The target is Internalin from a Porticoccaceae bacterium.

Target sequence: MKLFTIGLTFLFLIGCERYQVTINERQIYAPEQLFTDYQIPDPGLNSCIKQAILDRSIKRAEGLRSINCSYAGISNLDGLKRFTGLTTINLANNNLTDIKALMFFGQLSRLDLSGNESVPCTDIEALRELLPSELVAPENCL

Starting minibinder sequence: EKYTAAELRGNYRQNPEWFKRLARHKLGPAGARAAIAALERLTDDSLEFADIDEFFEYLLRRR

Co-folded model of the target and the binder:
Amino acid sequence: MKLFTIGLTFLFLIGCERYQVTINERQIYAPEQLFTDYQIPDPGLNSCIKQAILDRSIKRAEGLRSINCSYAGISNLDGLKRFTGLTTINLANNNLTDIKALMFFGQLSRLDLSGNESVPCTDIEALRELLPSELVAPENCL
Amino acid sequence: EKYTAAELRGNYRQNPEWFKRLARHKLGPAGARAAIAALERLTDDSLEFADIDEFFEYLLRRR
């Protein structure tokens, strides 16, 4: 029978898992549970999001507020909608063509799409209406 | 990737002014008013849409 003790005092005895218990496990505290319930098929975007979650110790999707995924070879934004709390997105210098997912981020205030030369400029104009001063557009849509 | 009506309504409820600005841009003022009214009457949260344009088109057909 194992006891968890939180706070200033602890004693240890625990079990068979890789990370979460030292089982002999007695943990002084339980491991932090990072947010992992998402699917991102694009490898560049997936690596960027995974790193941002680690760097900021994100426990819930809504807690991820800002990402810098420039120069990541990203061509597909599928799965990004999971992170509804995003306010700042840097996607500069990627290979994007379909950016309609970005229209669903209702808290978005800053967006960099420079260096994405194949994005339809009609979609950029929709984003300009939503982000009048904080959109950096692809150069061919200026 | 697809969006459910529940997700799109949730986005509207979280930031109505963002959604209204997008609707006005894509549909004009009258179209946006009609789309918002249809959104508020929508009851089937499981409907799926490929993008916001499909969703707005659907909403206008039900006005």
């Amino acid at each position: 029978m194992k006891l968890f003790t939180i706070g200033l005092t602890f004693l240890f005895l625990i079990g068979c898992e890789r990370y979460q218990v030292t089982i002999n496990e007695r943990q002084i505290y339980a491991p932090e549970q990072l947010f992992t319930d998402y699917q991102i098929p694009d490898p560049g975007l997936n690596s960027c999001i995974k790193q941002a979650i680690l760097d900021r110790s994100i426990k819930r999707a809504e807690g991820l507020r800002s990402i810098n995924c420039s120069y990541a070879g990203i061509s597909n934004l599928d799965g990004l909608k999971r992170f509804t709390g995003l306010t700042t997105i840097n996607l500069a210098n990627n290979n994007l063509t379909d950016i309609k997912a970005l229209m669903f981020f209702g808290q978005l205030s800053r967006l960099d799409l420079s260096g994405n030369e194949s994005v339809p400029c009609t979609d950029i104009e929709a984003l300009r209406e939503l982000l009048p001063s904080e959109l950096v557009a692809p150069e061919n849509c200026l | 990737e697809k969006y459910t009506a529940a997700e799109l309504r949730g986005n509207y409820r979280q930031n109505p002014e963002w959604f209204k600005r997008l609707a006005r841009h894509k549909l004009g003022p009258a179209g946006a008013r009609a789309a918002i009214a249809a959104l508020e009457r929508l009851t089937d949260d499981s409907l799926e849409f490929a993008d916001i344009d499909e969703f707005f088109e659907y909403l206008l057909r039900r006005r």

All structures here, and all judgments of whether a mutation helps or hurts binding, are computed rather than measured.

The first candidate changes the binder's E to Q at position 1, R to E at 21 and I to M at 52. With the starting design as the baseline, this sharply lowers predicted affinity. Originally, E1 forms a salt bridge with target K81, R21 grazes target E129 and L130, and I52 rests against target F104. The candidate cannot be placed reliably, so we can only infer a cause: glutamine gives up the charge pair, and glutamate at 21 may repel target E129.

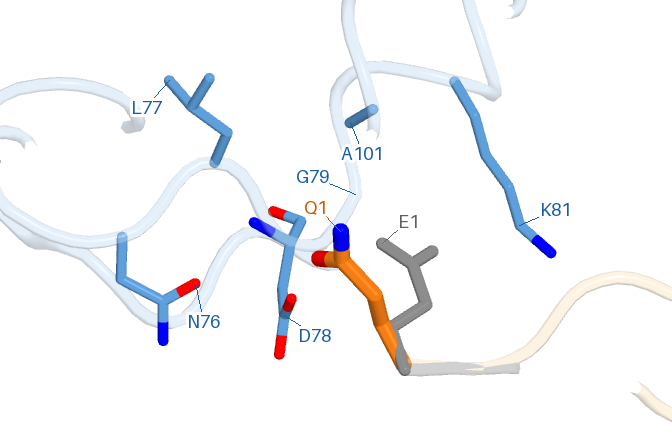
E to Q at position 1, overlaid on the earlier pose, with the old side chain gray, the new one orange and target residues including D78, G79 and K81 blue. Here and below, any dashes link polar atoms that lie close in one sampled model; the text counts only contacts that most of the models share.

Applying E to Y at position 1, K to E at 2 and E to Y at 7 to the starting binder yields a much looser predicted complex. Binder E1 and E7 both pair with target K81, while K2 hydrogen-bonds to it through the backbone. No dependable pose emerges, plausibly because tyrosines cannot replace the two negative charges around that lysine.

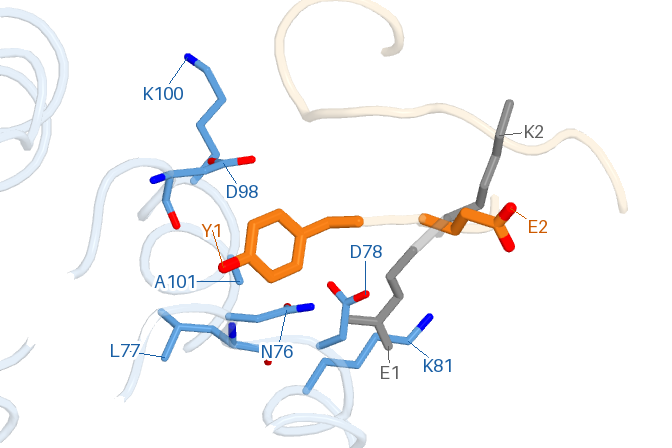
E to Y at position 1 and K to E at 2, overlaid on the earlier pose near target D78 and K81.

For E to Y at position 1, E to D at 7 and L to D at 8, the model expects binding to fall steeply. The new contacts are uncertain, but both acidic partners of target K81 have changed. Binder L8 also normally lies against target F104, and a charged aspartate is probably a poor neighbor for that nonpolar ring.

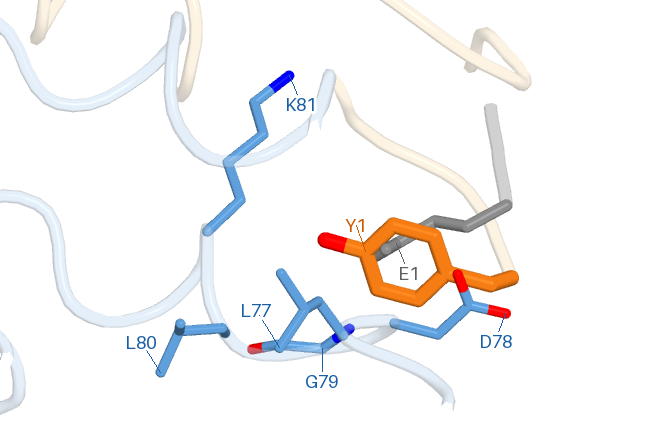
E to Y at position 1, beside target D78, G79 and K81.

Next come L to T at position 8, N to D at 15 and D to E at 51, and the computed verdict is much worse binding. In the starting design, these residues touch target F104, G106 and K100, respectively. With no trustworthy pose, we reason from chemistry: threonine offers less nonpolar surface, and aspartate lacks the amide that lets asparagine donate a hydrogen bond to the target backbone.

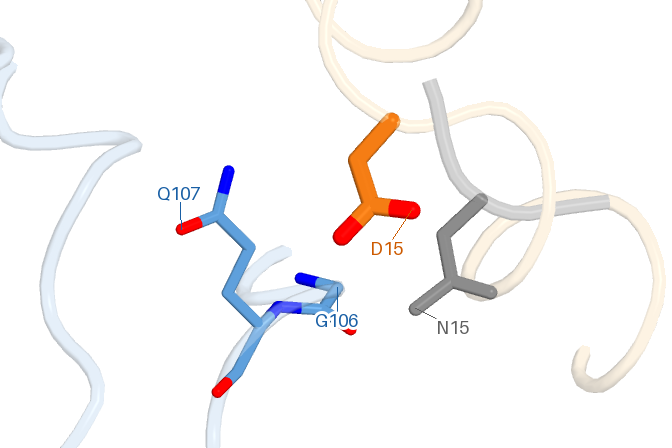
N to D at position 15, beside target G106 and Q107.

The model says that N to W at position 11, W to F at 18 and D to E at 53 greatly weaken the interface. W11 keeps the hydrogen bond to the backbone of target F104 and adds packing there. However, F18, lacking the indole NH, loses the hydrogen bond to the backbone of target M103, along with contact with target F105. E53 drops the salt bridge to target K100. Nearby, binder N15 trades target G106 for Q107, and binder L22 leaves target M103. Together, the losses seem to outweigh the gains.

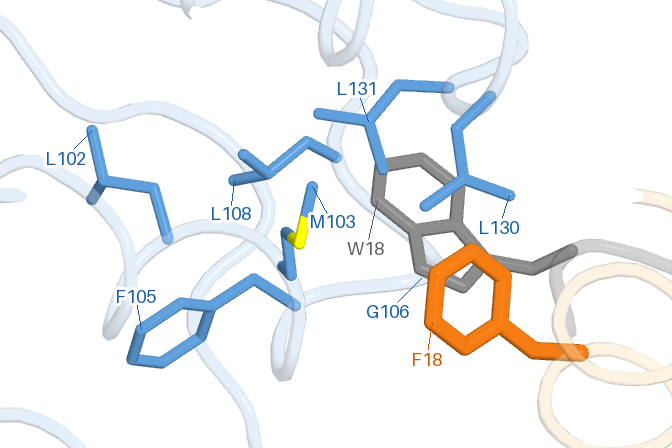
W to F at position 18, among target M103, F105, G106, L130 and L131.

Note that E to V at position 1, W to V at 18 and D to E at 53 are expected to weaken the complex severely. The resulting arrangement is unresolved. Valine cannot reproduce E1's salt bridge to target K81, and it is probably too small to span target M103, F105, G106, L130 and L131 as W18 does. The longer acid at 53 may again miss target K100.

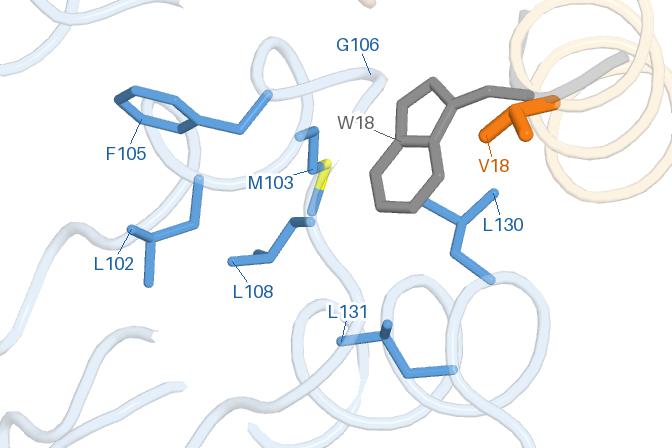
W to V at position 18, overlaid on the earlier pose near target M103, F105 and L130.

Against the starting design, Y to E at position 3 with E to D at 7 lowers predicted affinity by a wide margin. Y3 ordinarily lies against target K81 and F104, and E7 pairs with the same lysine. The model settles on no clear pose. Likely costs are the missing aromatic surface and the shorter reach of aspartate.

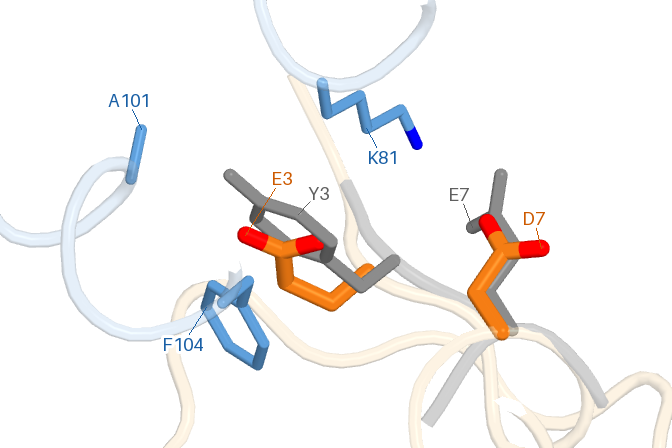
Y to E at position 3 and E to D at 7, overlaid on the earlier pose near target K81, A101 and F104.

Changing R to K at position 21 and A to E at 30 yields a tighter predicted binder. Where R21 only brushes target E129 and L130, K21 settles against L130, and binder H25 gains contact with target E125. Position 30, in the third helix, has no lasting target contact before or after. Better seating of the second helix may explain the gain, though neither mutation is tested alone. Both carry forward in what is now the current lead.

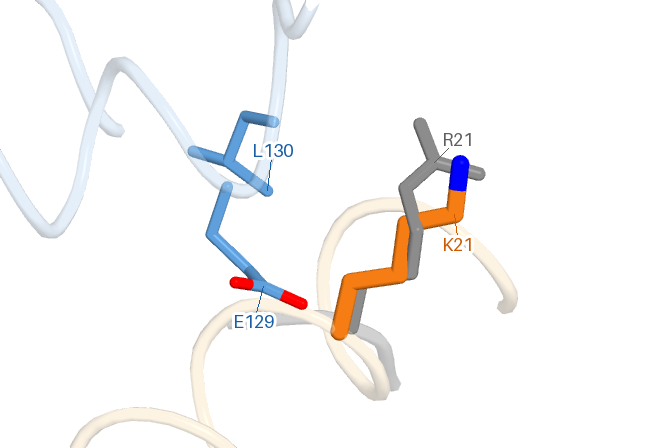
R to K at position 21, beside target E129 and L130.

For E to Q at position 1 and N to A at 11, binding is expected to drop far below that of the current lead. In that design, E1 touches target D78 and K81 and hydrogen-bonds to the backbone of target G79, while N11 only skims target F104. The candidate has no reliable placement. Losing the terminal acid may matter, but we cannot separate this from trimming position 11.

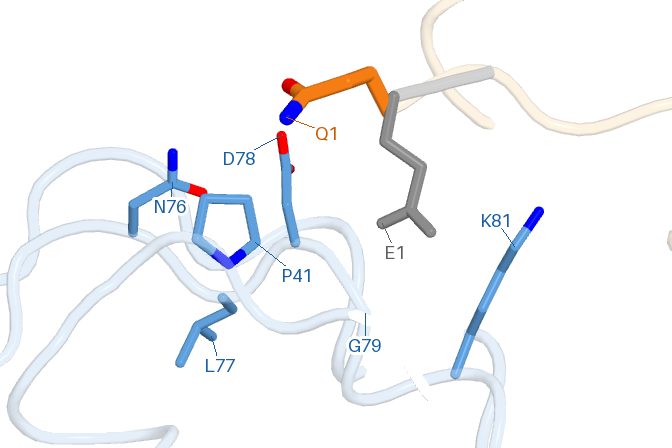
E to Q at position 1, overlaid on the earlier pose near target D78, G79 and K81.

With K to R at position 20 and D to L at 45, the modelled verdict is far worse binding. Neither original residue touches the target consistently, and the new complex is too uncertain to inspect. The contacts do not explain this result.

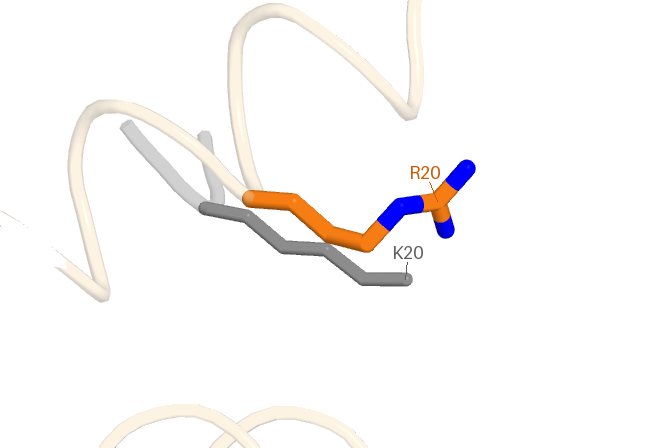
K to R at position 20, with no target residue near enough to draw.

According to the model, R to L at position 9, N to T at 11 and K to R at 20 strengthen the interface. Replacing asparagine's glancing contact, T11 both packs against target F104 and hydrogen-bonds to its backbone, which suits a side chain bearing a methyl and a hydroxyl. Binder Q14 gains hydrogen bonds to the target backbone at T84 and G106, and binder E7 adds packing against target K81. Positions 9 and 20 stay off the interface, so T11 is a plausible but unproven contributor. All three mutations join the current lead. The presence of R20 here suggests that the previous candidate's trouble lies at position 45.

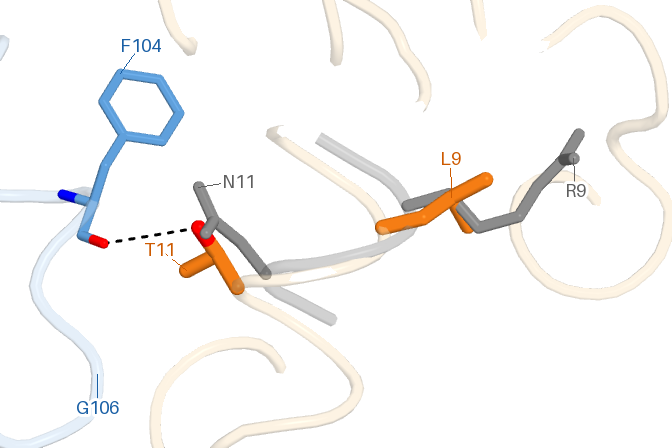
N to T at position 11 and R to L at 9, with target F104 and G106.

A single mutation, L to I at position 8, is expected to strengthen the complex. Both side chains pack against target F104, so the contacts reveal no cause. Isoleucine branches closer to the backbone and may fit the ring more snugly while staying nonpolar. The current lead now includes I8.

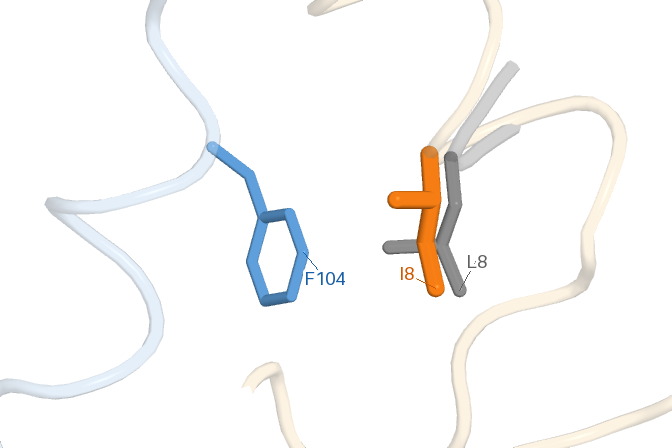
L to I at position 8, beside target F104.

Relative to the current lead, E to D at position 1, Y to H at 3 and I to H at 8 greatly reduce predicted affinity. D1 retains the old contacts and adds a hydrogen bond from its backbone to target D78, and binder D51 gains a salt bridge with target K100. But H3 loses target A101, H8 scarcely reaches target F104, and binder Q14 loses its bond to target G106. The added polar contacts apparently cannot make up for poorer nonpolar packing.

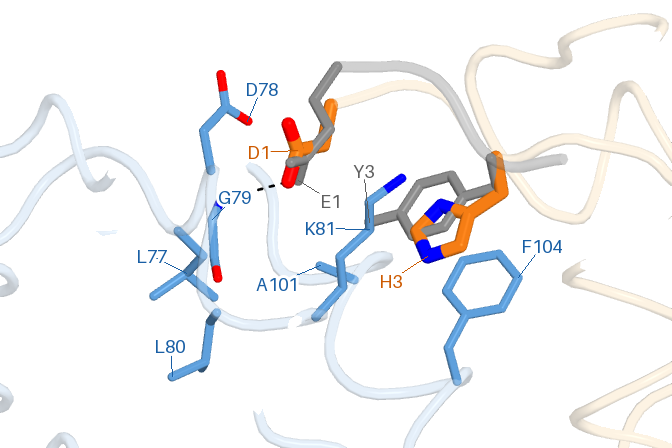
E to D at position 1 and Y to H at 3, with target D78, K81, A101 and F104.

Introducing Q to E at position 14, N to Q at 15 and L to F at 22 gives a far looser binder in the prediction. In the current lead, Q14 and N15 hydrogen-bond to the target backbone, and L22 sits against target M103 and L130. No convincing pose remains. Glutamate's side chain cannot donate those bonds, glutamine may be too long at 15, and phenylalanine may be too bulky at 22.

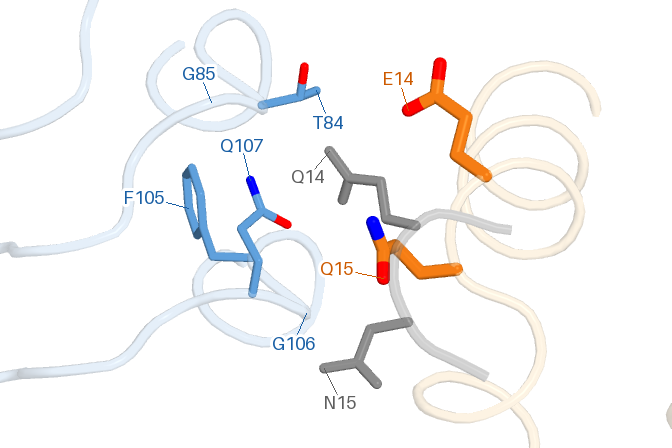
Q to E at position 14 and N to Q at 15, near target T84, G106 and Q107.

For L to Y at position 22 alone, the model expects a large fall in binding. Tyrosine still touches target M103 and L130, but binder H25 loses contact with target E125. Perhaps the larger, more polar ring fits this nonpolar patch poorly and shifts the second helix. Keeping the same neighbors does not guarantee the same fit.

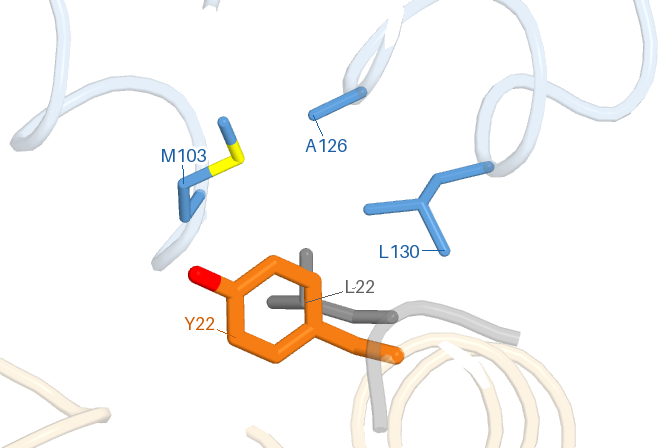
L to Y at position 22, beside target M103, A126 and L130.

For E to K at position 7 with K to R at 21, the predicted verdict is much weaker binding. E7 packs against target K81 and forms a salt bridge with it, whereas K21 now only grazes target E129 and L130. The candidate's pose is uncertain. Since the starting design accommodates R21, repulsion between binder K7 and target K81 is the likelier cause.

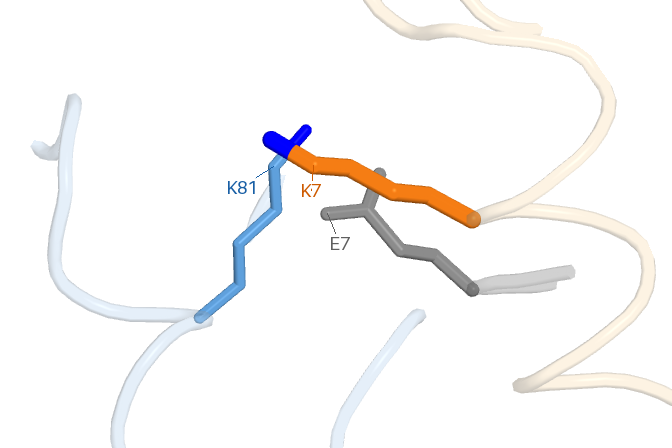
E to K at position 7, beside target K81.

The best design overall is the lead obtained with L to I at position 8. It also carries R to L at 9, N to T at 11, K to R at 20, R to K at 21 and A to E at 30. Its interface is modelled with confidence, and it is predicted to bind far better than the start.

Final sequence: EKYTAAEILGTYRQNPEWFRKLARHKLGPEGARAAIAALERLTDDSLEFADIDEFFEYLLRRR

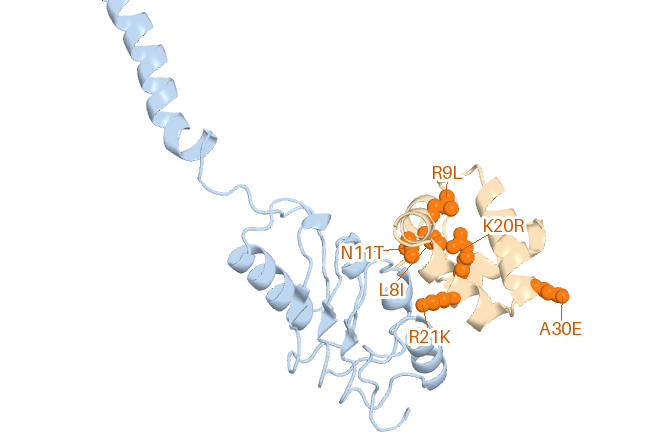
The whole final complex, with the target pale blue, the binder pale orange and side chains that differ from the start as orange spheres.

The predictions favor a binder that surrounds target F104 with well-fitted nonpolar surface: tyrosine at position 3, isoleucine at 8 and 52, and threonine at 11, which also bonds to the target backbone. On the neighboring patch around target M103 and L130, they favor tryptophan at 18, for its breadth and hydrogen-bond donor, and leucine at 22. Binder H25 extends this face to target E125, A126 and E129.

Around that core, the preferred design keeps acids at 1 and 7 near target K81, aspartate at 53 paired with target K100, and the amides Q14 and N15 against the target backbone.

The predictions argue against charged or strongly polar replacements at 3 and 8, a smaller residue at 18, an aromatic ring at 22, and removing or reversing the negative charges near target K81. Only isoleucine at 8 and tyrosine at 22 are tested singly, so the other preferences rest on grouped mutations and modelled contacts. Even positions away from the interface, such as binder D45, should not be assumed free to change.